Interviewer: The target is the cell division protein ZipA from Pseudomonadota.

Target sequence: MAQEFKAPDMIVTVRLTGRGSATFGGESLLLALQAEGLRHGQFGIFHRHDSADEAQVLFSVASLAEPGSFDLSSMSAMRFPGVSIFLTIPGPRDALTAFDAMLSTAHALATSLDGELLDEHGSRLSIQRERFLREEVIQLRHRRPAS

Starting minibinder: SVDALFQKYQVEAIISAIIFQFERREILKKLSTPEEEQKLKDLEERFKKKLEEFDKIFKELEKLRQ

The predicted pose of the binder on its target:
Amino acid sequence: MAQEFKAPDMIVTVRLTGRGSATFGGESLLLALQAEGLRHGQFGIFHRHDSADEAQVLFSVASLAEPGSFDLSSMSAMRFPGVSIFLTIPGPRDALTAFDAMLSTAHALATSLDGELLDEHGSRLSIQRERFLREEVIQLRHRRPAS
Amino acid sequence: SVDALFQKYQVEAIISAIIFQFERREILKKLSTPEEEQKLKDLEERFKKKLEEFDKIFKELEKLRQ
């Protein structure tokens, strides 16, 4: 089947940063990402692959420091201001399932690294903000432009 | 392949936008000085140029699909 090129309808992103001006140690970050089932791969960033189809990516994690990728050979010796955790819609799975998995992982990482979750605007990711984003994902699935 | 290149540049564009918004917010948190205002203008100009480059790349990839 020929693939179709299309810009994503929506990009959902949250950020994980250290509290205040704290940074994450690269070794701690790497271990936390691996503990959450994320693997370094395409584009030099981490991905959560679909367990049913390892070719499919549910969501990804990029560094907030330029260039956004991770060099595994030096990562453990570096410090990071934070990471972005993101997915695109449409994706290989139901968008709501991917969104819930992404947020679950984001919360686990924040706990493991003693960090803070922020929305795409840099404001604290409140439970109300999460519910708003979840509703947008639901509405996009039902309101897809046809004409 | 064209599909692989499209995916690559989509991801790079997403990452670029994420980093831009993070850096922009960090500058805006501080009290404004002429030096910090210049840093913001420089950052915005660099991102505008990146967006123009991505737009050209995507347009070229669309042509190759057809």

Designer: Every structure and binding outcome here is a computed prediction, and nothing has been measured.

Interviewer: What happens with I15M/R65K?

Designer: Predicted binding is essentially unchanged, so the starting design remains the template. In the binder's first helix, I15 rests against the target's I45 and A62. Methionine keeps I45 and trades A62 for G68. In the second helix, K65 reaches the target's F5, where arginine had no lasting contact. Both swaps preserve the side chain's general character, which may explain the tolerance.

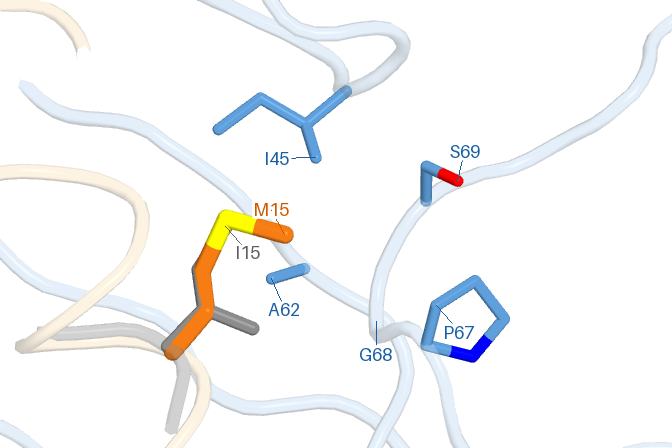
I15M near the target's I45, A62 and G68, with the old side chain gray, the new one orange and target residues blue. Only one of the repeated predictions is pictured each time, with dashes for its possible hydrogen bonds; only those that persist from model to model count as bonds in the text.

Interviewer: And F22M/R25I?

Designer: Predicted affinity is lower. The template's F22 lies against the target's L64 and P81, while its R25 hydrogen-bonds to the backbone of the target's H121 and touches G122. The variant cannot be placed reliably, so its contacts are unknown. Losing an aromatic ring or a hydrogen-bonding side chain could each be responsible.

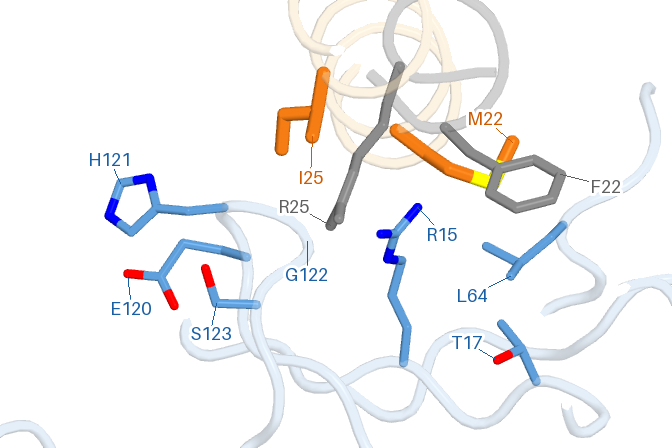
F22M/R25I, with the target's R15, T17, L64, H121 and G122.

Interviewer: What does Q10F/S32K do?

Designer: Predicted binding is much stronger, and this becomes the template. The binder's Q10 only grazed the target's K6, A7 and P8. Phenylalanine settles against the target's F5, P8 and I11, a nonpolar patch well suited to a ring. Binder position 32, in a loop, has no steady contact before or after. Q10F is therefore the likelier cause, though the mutations arrive together.

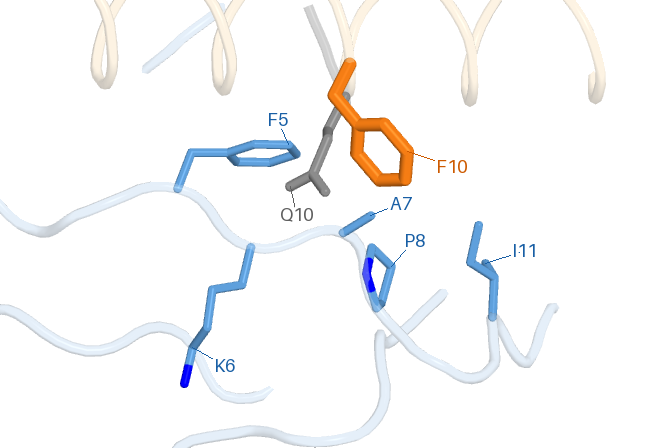
Q10F beside the target's F5, K6, A7, P8 and I11.

Interviewer: How about F10Y/F22W?

Designer: That pair is expected to reduce affinity. The binder's Y10 keeps the phenylalanine's partners and adds the target's A7. W22 holds the target's L64 but exchanges P81 for T17. Nearby, the binder's I19 shifts from the target's L64 to P67, and its R25 gains a hydrogen bond to the backbone of G122. The larger ring may disturb the fit around L64, or the tyrosine hydroxyl may suit its nonpolar surroundings poorly.

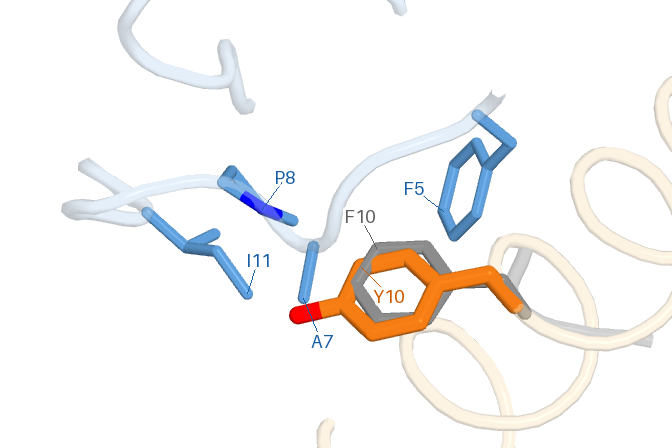
F10Y with the target's F5, A7, P8 and I11.

Interviewer: What comes of D3L/I19F?

Designer: Predicted affinity is far lower. In the template, D3 touches the target's E4 and hydrogen-bonds to the backbone of its F5, while I19 lies against the target's L64 and E66. Leucine's side chain cannot hydrogen-bond, and phenylalanine may be too bulky at 19. Both are inferences, since the variant has no dependable placement.

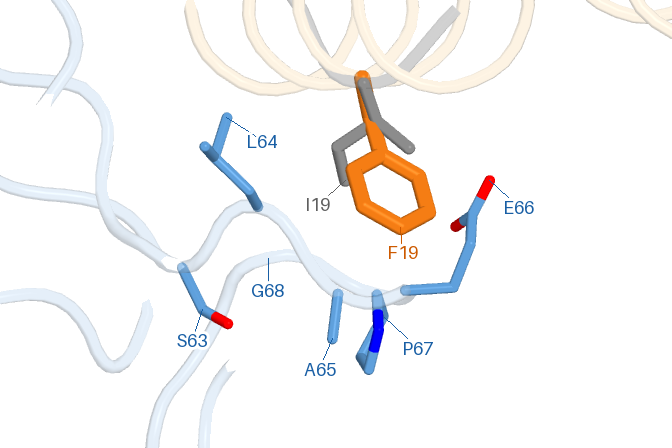
I19F laid onto the earlier design's pose, near the target's L64, A65, E66 and P67.

Interviewer: And F10Y/V11L?

Designer: Predicted binding is weaker. This time the binder's Y10 touches the target's F5, A7 and P8 but loses I11. The binder's L11 keeps valine's contact with the target's F43 and adds F86, while the binder's Q7 comes away from F43. Both tyrosine variants fall behind, suggesting that position 10 prefers phenylalanine, although each carries another mutation.

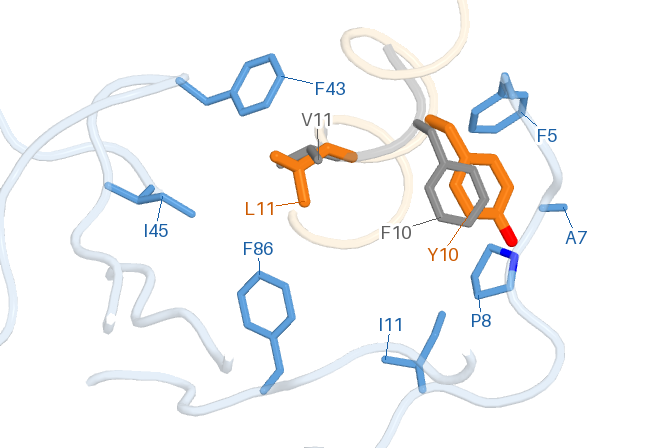
F10Y/V11L among the target's F5, P8, I11, F43 and F86.

Interviewer: What about I18E/R65L?

Designer: It is expected to enhance affinity greatly, and it becomes the template. The binder's I18 lay against the target's S84 and F86. Glutamate gives up F86 but hydrogen-bonds to the target's T13 and S84 and forms a salt bridge with its R15. Those hydroxyls and that positive charge offer partners that isoleucine could not use. The binder's F22 also picks up the target's T17.

At binder position 65, arginine had been hydrogen-bonding to the backbone of the target's F5, and leucine makes no lasting contact. That points to glutamate as the probable source of the gain.

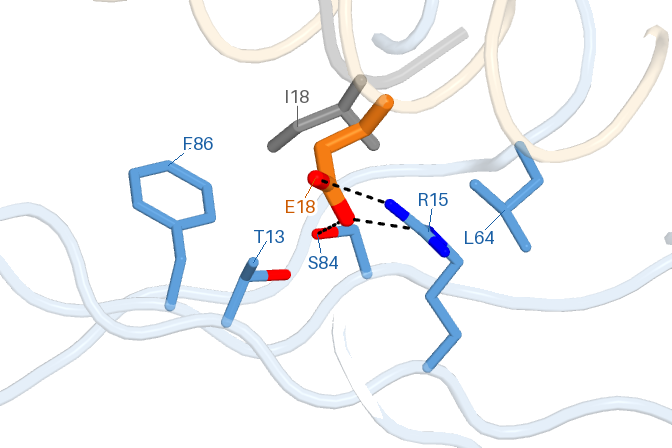
I18E with the target's T13, R15, S84 and F86.

Interviewer: How does Q21S/F22M fare?

Designer: Predicted affinity is lower. The binder's S21 hydrogen-bonds to the target's R15, which glutamine only brushed. M22 keeps the target's L64 but swaps T17 and P81 for R15 and L118. A flexible chain may cover this surface less well than a flat ring, and the new hydrogen bond does not rescue the pair.

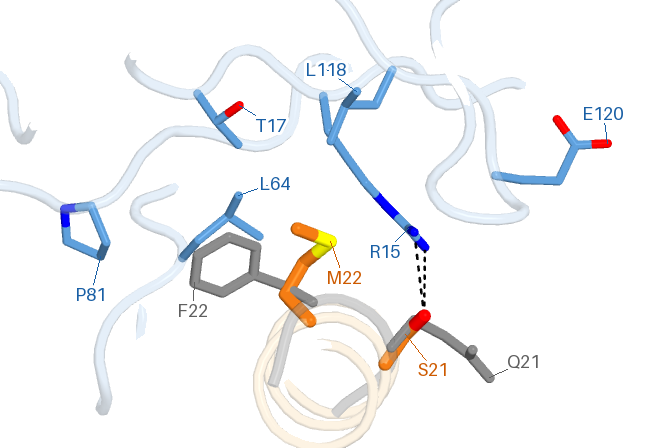
Q21S/F22M near the target's R15, T17, L64, P81 and L118.

Interviewer: What happens with D3N/L65R?

Designer: Predicted binding is stronger, so both mutations enter the template. The binder's N3 keeps aspartate's contact with the target's E4 and its hydrogen bond to the F5 backbone, and adds one to the backbone of Q3. Where leucine had no partner, the restored binder R65 forms a salt bridge with the target's E4 and hydrogen-bonds to the F5 backbone. Removing a negative charge and adding a positive one both make sense beside a glutamate, so either could contribute.

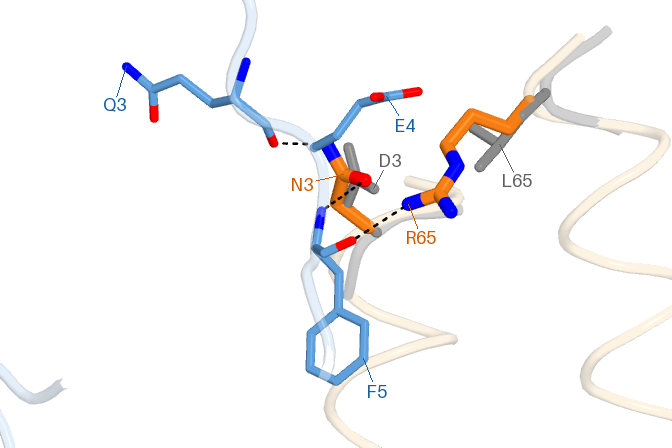
D3N/L65R beside the target's Q3, E4 and F5.

Interviewer: And V11E/E18Y?

Designer: Predicted binding is far weaker, and the variant's position on the target is uncertain. The template's V11 sits against the target's F43, an unwelcoming neighbor for a charge. Tyrosine at binder position 18 cannot reproduce the salt bridge to the target's R15, and may be too large for the hydrogen bonds to T13 and S84. Either mismatch could be costly.

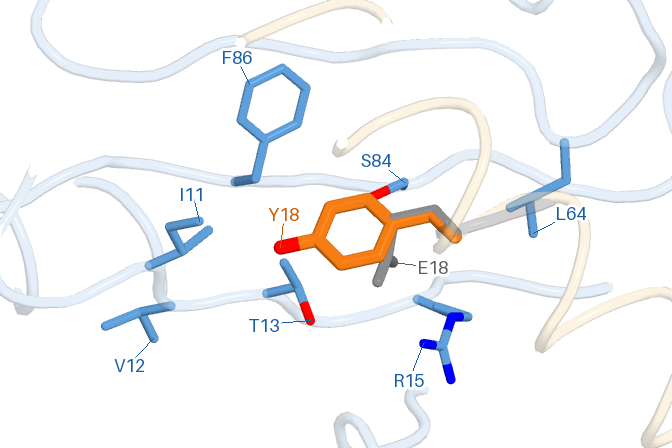
E18Y laid onto the earlier design's pose, with the target's T13, R15, S84 and F86.

Interviewer: What does I15V/R65I do?

Designer: It is expected to reduce affinity. The binder's shorter V15 keeps the target's A62 and G68 and touches F86, but no longer reaches I45. The binder's I65 loses arginine's salt bridge with the target's E4 and its hydrogen bond to the F5 backbone. The binder's N3 gains some contact with F5, apparently too little to compensate.

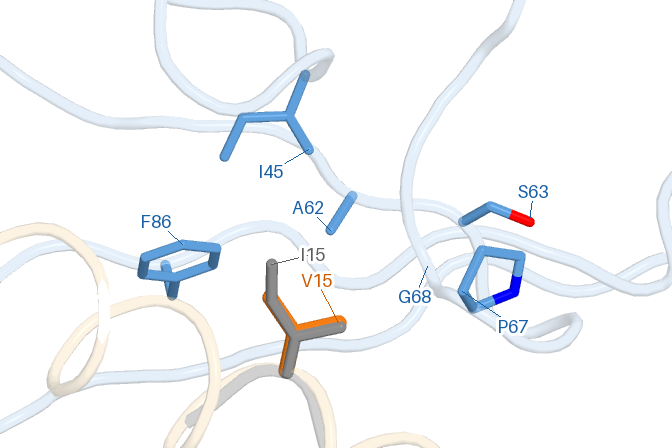
I15V near the target's I45, A62, G68 and F86.

Interviewer: How about F6K/K50Y?

Designer: Predicted affinity is lower. The binder's K6 still touches the target's F5, but without a ring to set against it. In the second helix, Y50 loses lysine's salt bridge with the target's E66, and the binder's E23 now lies close to that like charge. The binder's R65 also loses its backbone hydrogen bond. These changes plausibly outweigh new contacts from the binder's Q7 and I15 to the target's F5 and F86, respectively.

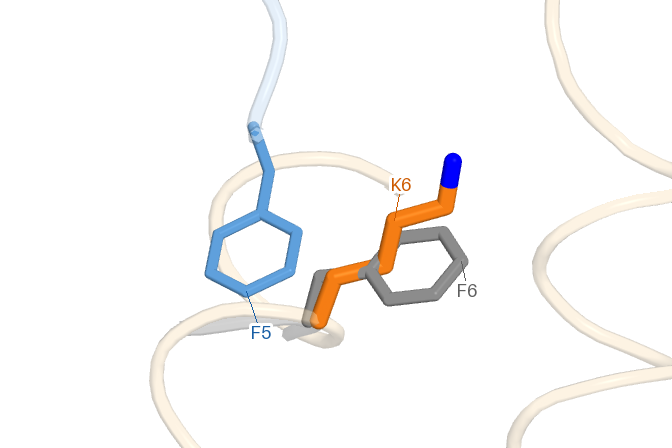
F6K beside the target's F5.

Interviewer: And K8L/I15F?

Designer: Predicted binding is much weaker, yet the contacts do not explain it. Binder position 8 still touches the target's F43, and position 15 still meets its I45, A62 and G68. Phenylalanine may crowd a space that accepts the slimmer isoleucine or methionine, but K8L cannot be ruled out.

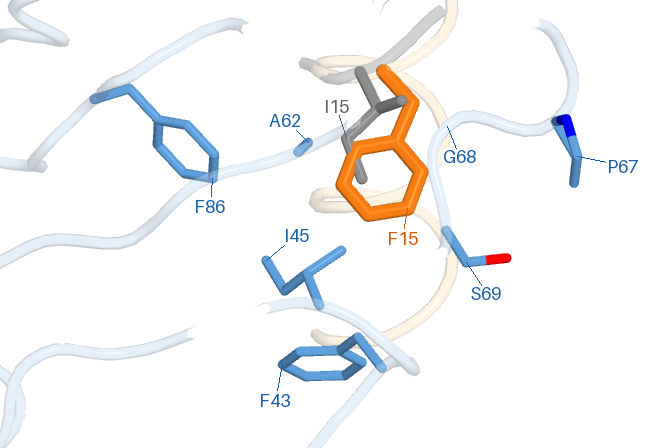
I15F among the target's F43, I45, A62 and G68.

Interviewer: What comes of F6M/P34E?

Designer: Those mutations are expected to reduce affinity. The binder's M6 remains against the target's F5, which the binder's N3 and Q7 now lean on too, though N3 loses its hydrogen bond to the target's Q3. As with lysine, the missing ring may matter. Binder position 34 has no steady target contact either way, though replacing proline could affect the second helix.

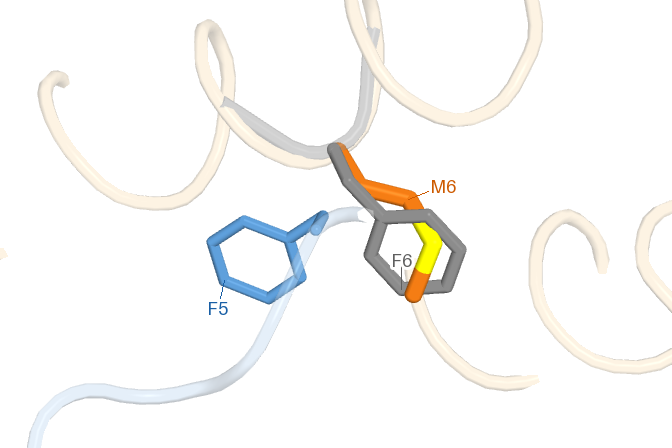
F6M next to the target's F5.

Interviewer: What about E18D/R25S?

Designer: Predicted binding is weaker. The binder's D18 keeps the salt bridge with the target's R15 and the hydrogen bond to S84, but loses T13, presumably because it is shorter. S25 drops arginine's contact with the target's G122, and the binder's I15 shifts from the target's G68 to F86. Reach may matter as well as charge at 18, though the serine could share the cost.

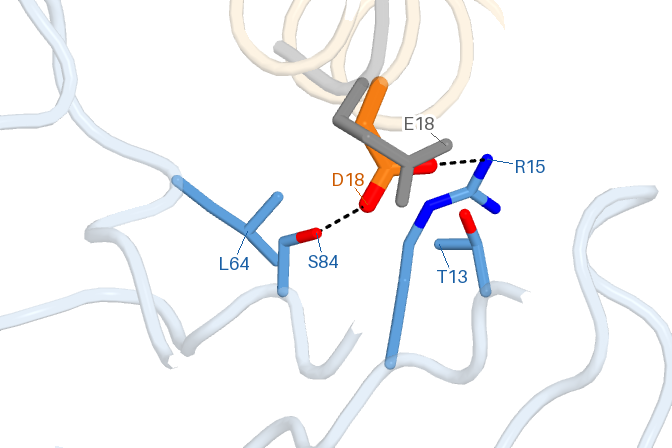
E18D with the target's T13, R15 and S84.

Interviewer: And I15V/F22L?

Designer: Predicted affinity is lower. The binder's V15 again keeps the target's A62 and G68 while missing I45. L22 holds the target's L64 and P81 but loses T17, and the binder's Q21 moves against the target's R15. Both replacements are hydrophobic but smaller, so they probably fill their sites less completely.

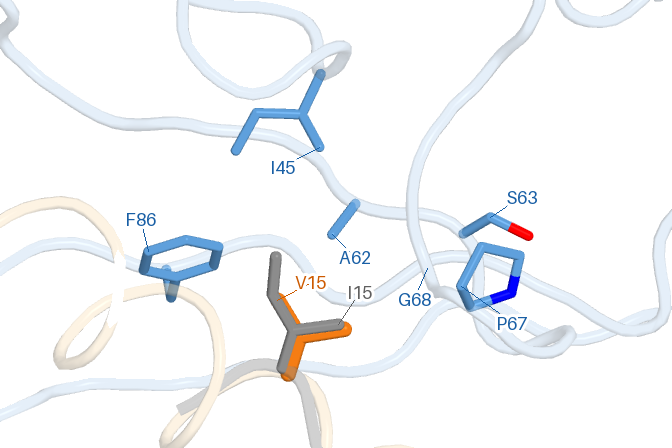
I15V beside the target's I45, A62, P67 and G68.

Interviewer: Which design is best overall?

Designer: The template carrying D3N/Q10F/I18E/S32K, with its original R65 restored. Its predicted binding is much stronger than the starting design's, and its interface is modelled with confidence.

Final sequence: SVNALFQKYFVEAIISAEIFQFERREILKKLKTPEEEQKLKDLEERFKKKLEEFDKIFKELEKLRQ

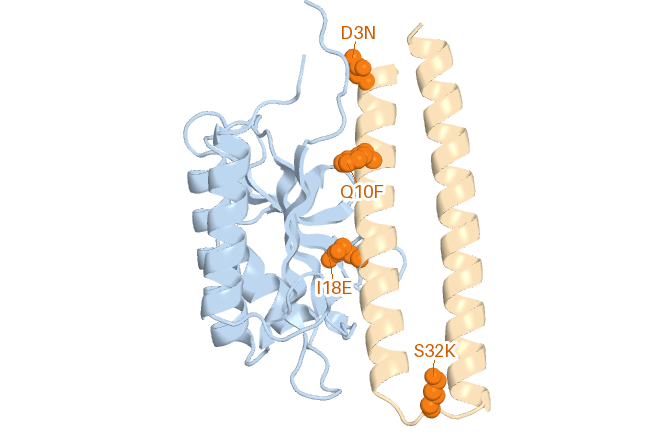
The whole final complex, with the target pale blue, the binder pale orange and side chains that differ from the start as orange spheres.

Interviewer: What does this target want from a binder?

Designer: The predictions favor a helix with closely fitted hydrophobic side chains and well-placed polar ones. The largest predicted gains accompany F10, against the target's F5, P8 and I11, and E18, which engages the target's T13, R15 and S84.

Around these, they favor phenylalanine at 6 against the target's F5 and at 22 against its T17, L64 and P81. The binder's V11 covers the target's F43, its I14 meets the target's I11 and F86, and its I19 lies on L64. Position 15 suits isoleucine, or perhaps methionine, long enough to reach the target's I45. At the edges, the predictions favor the binder's N3 and R65 near the target's E4, its K50 opposite E66, and its R25 beside G122.

They discourage charge at 11, bulky rings at 15, 18 and 19, shorter side chains at 15 and 18, and replacing the phenylalanines at 6, 10 and 22. Because mutations come in pairs, each single-position preference remains an inference.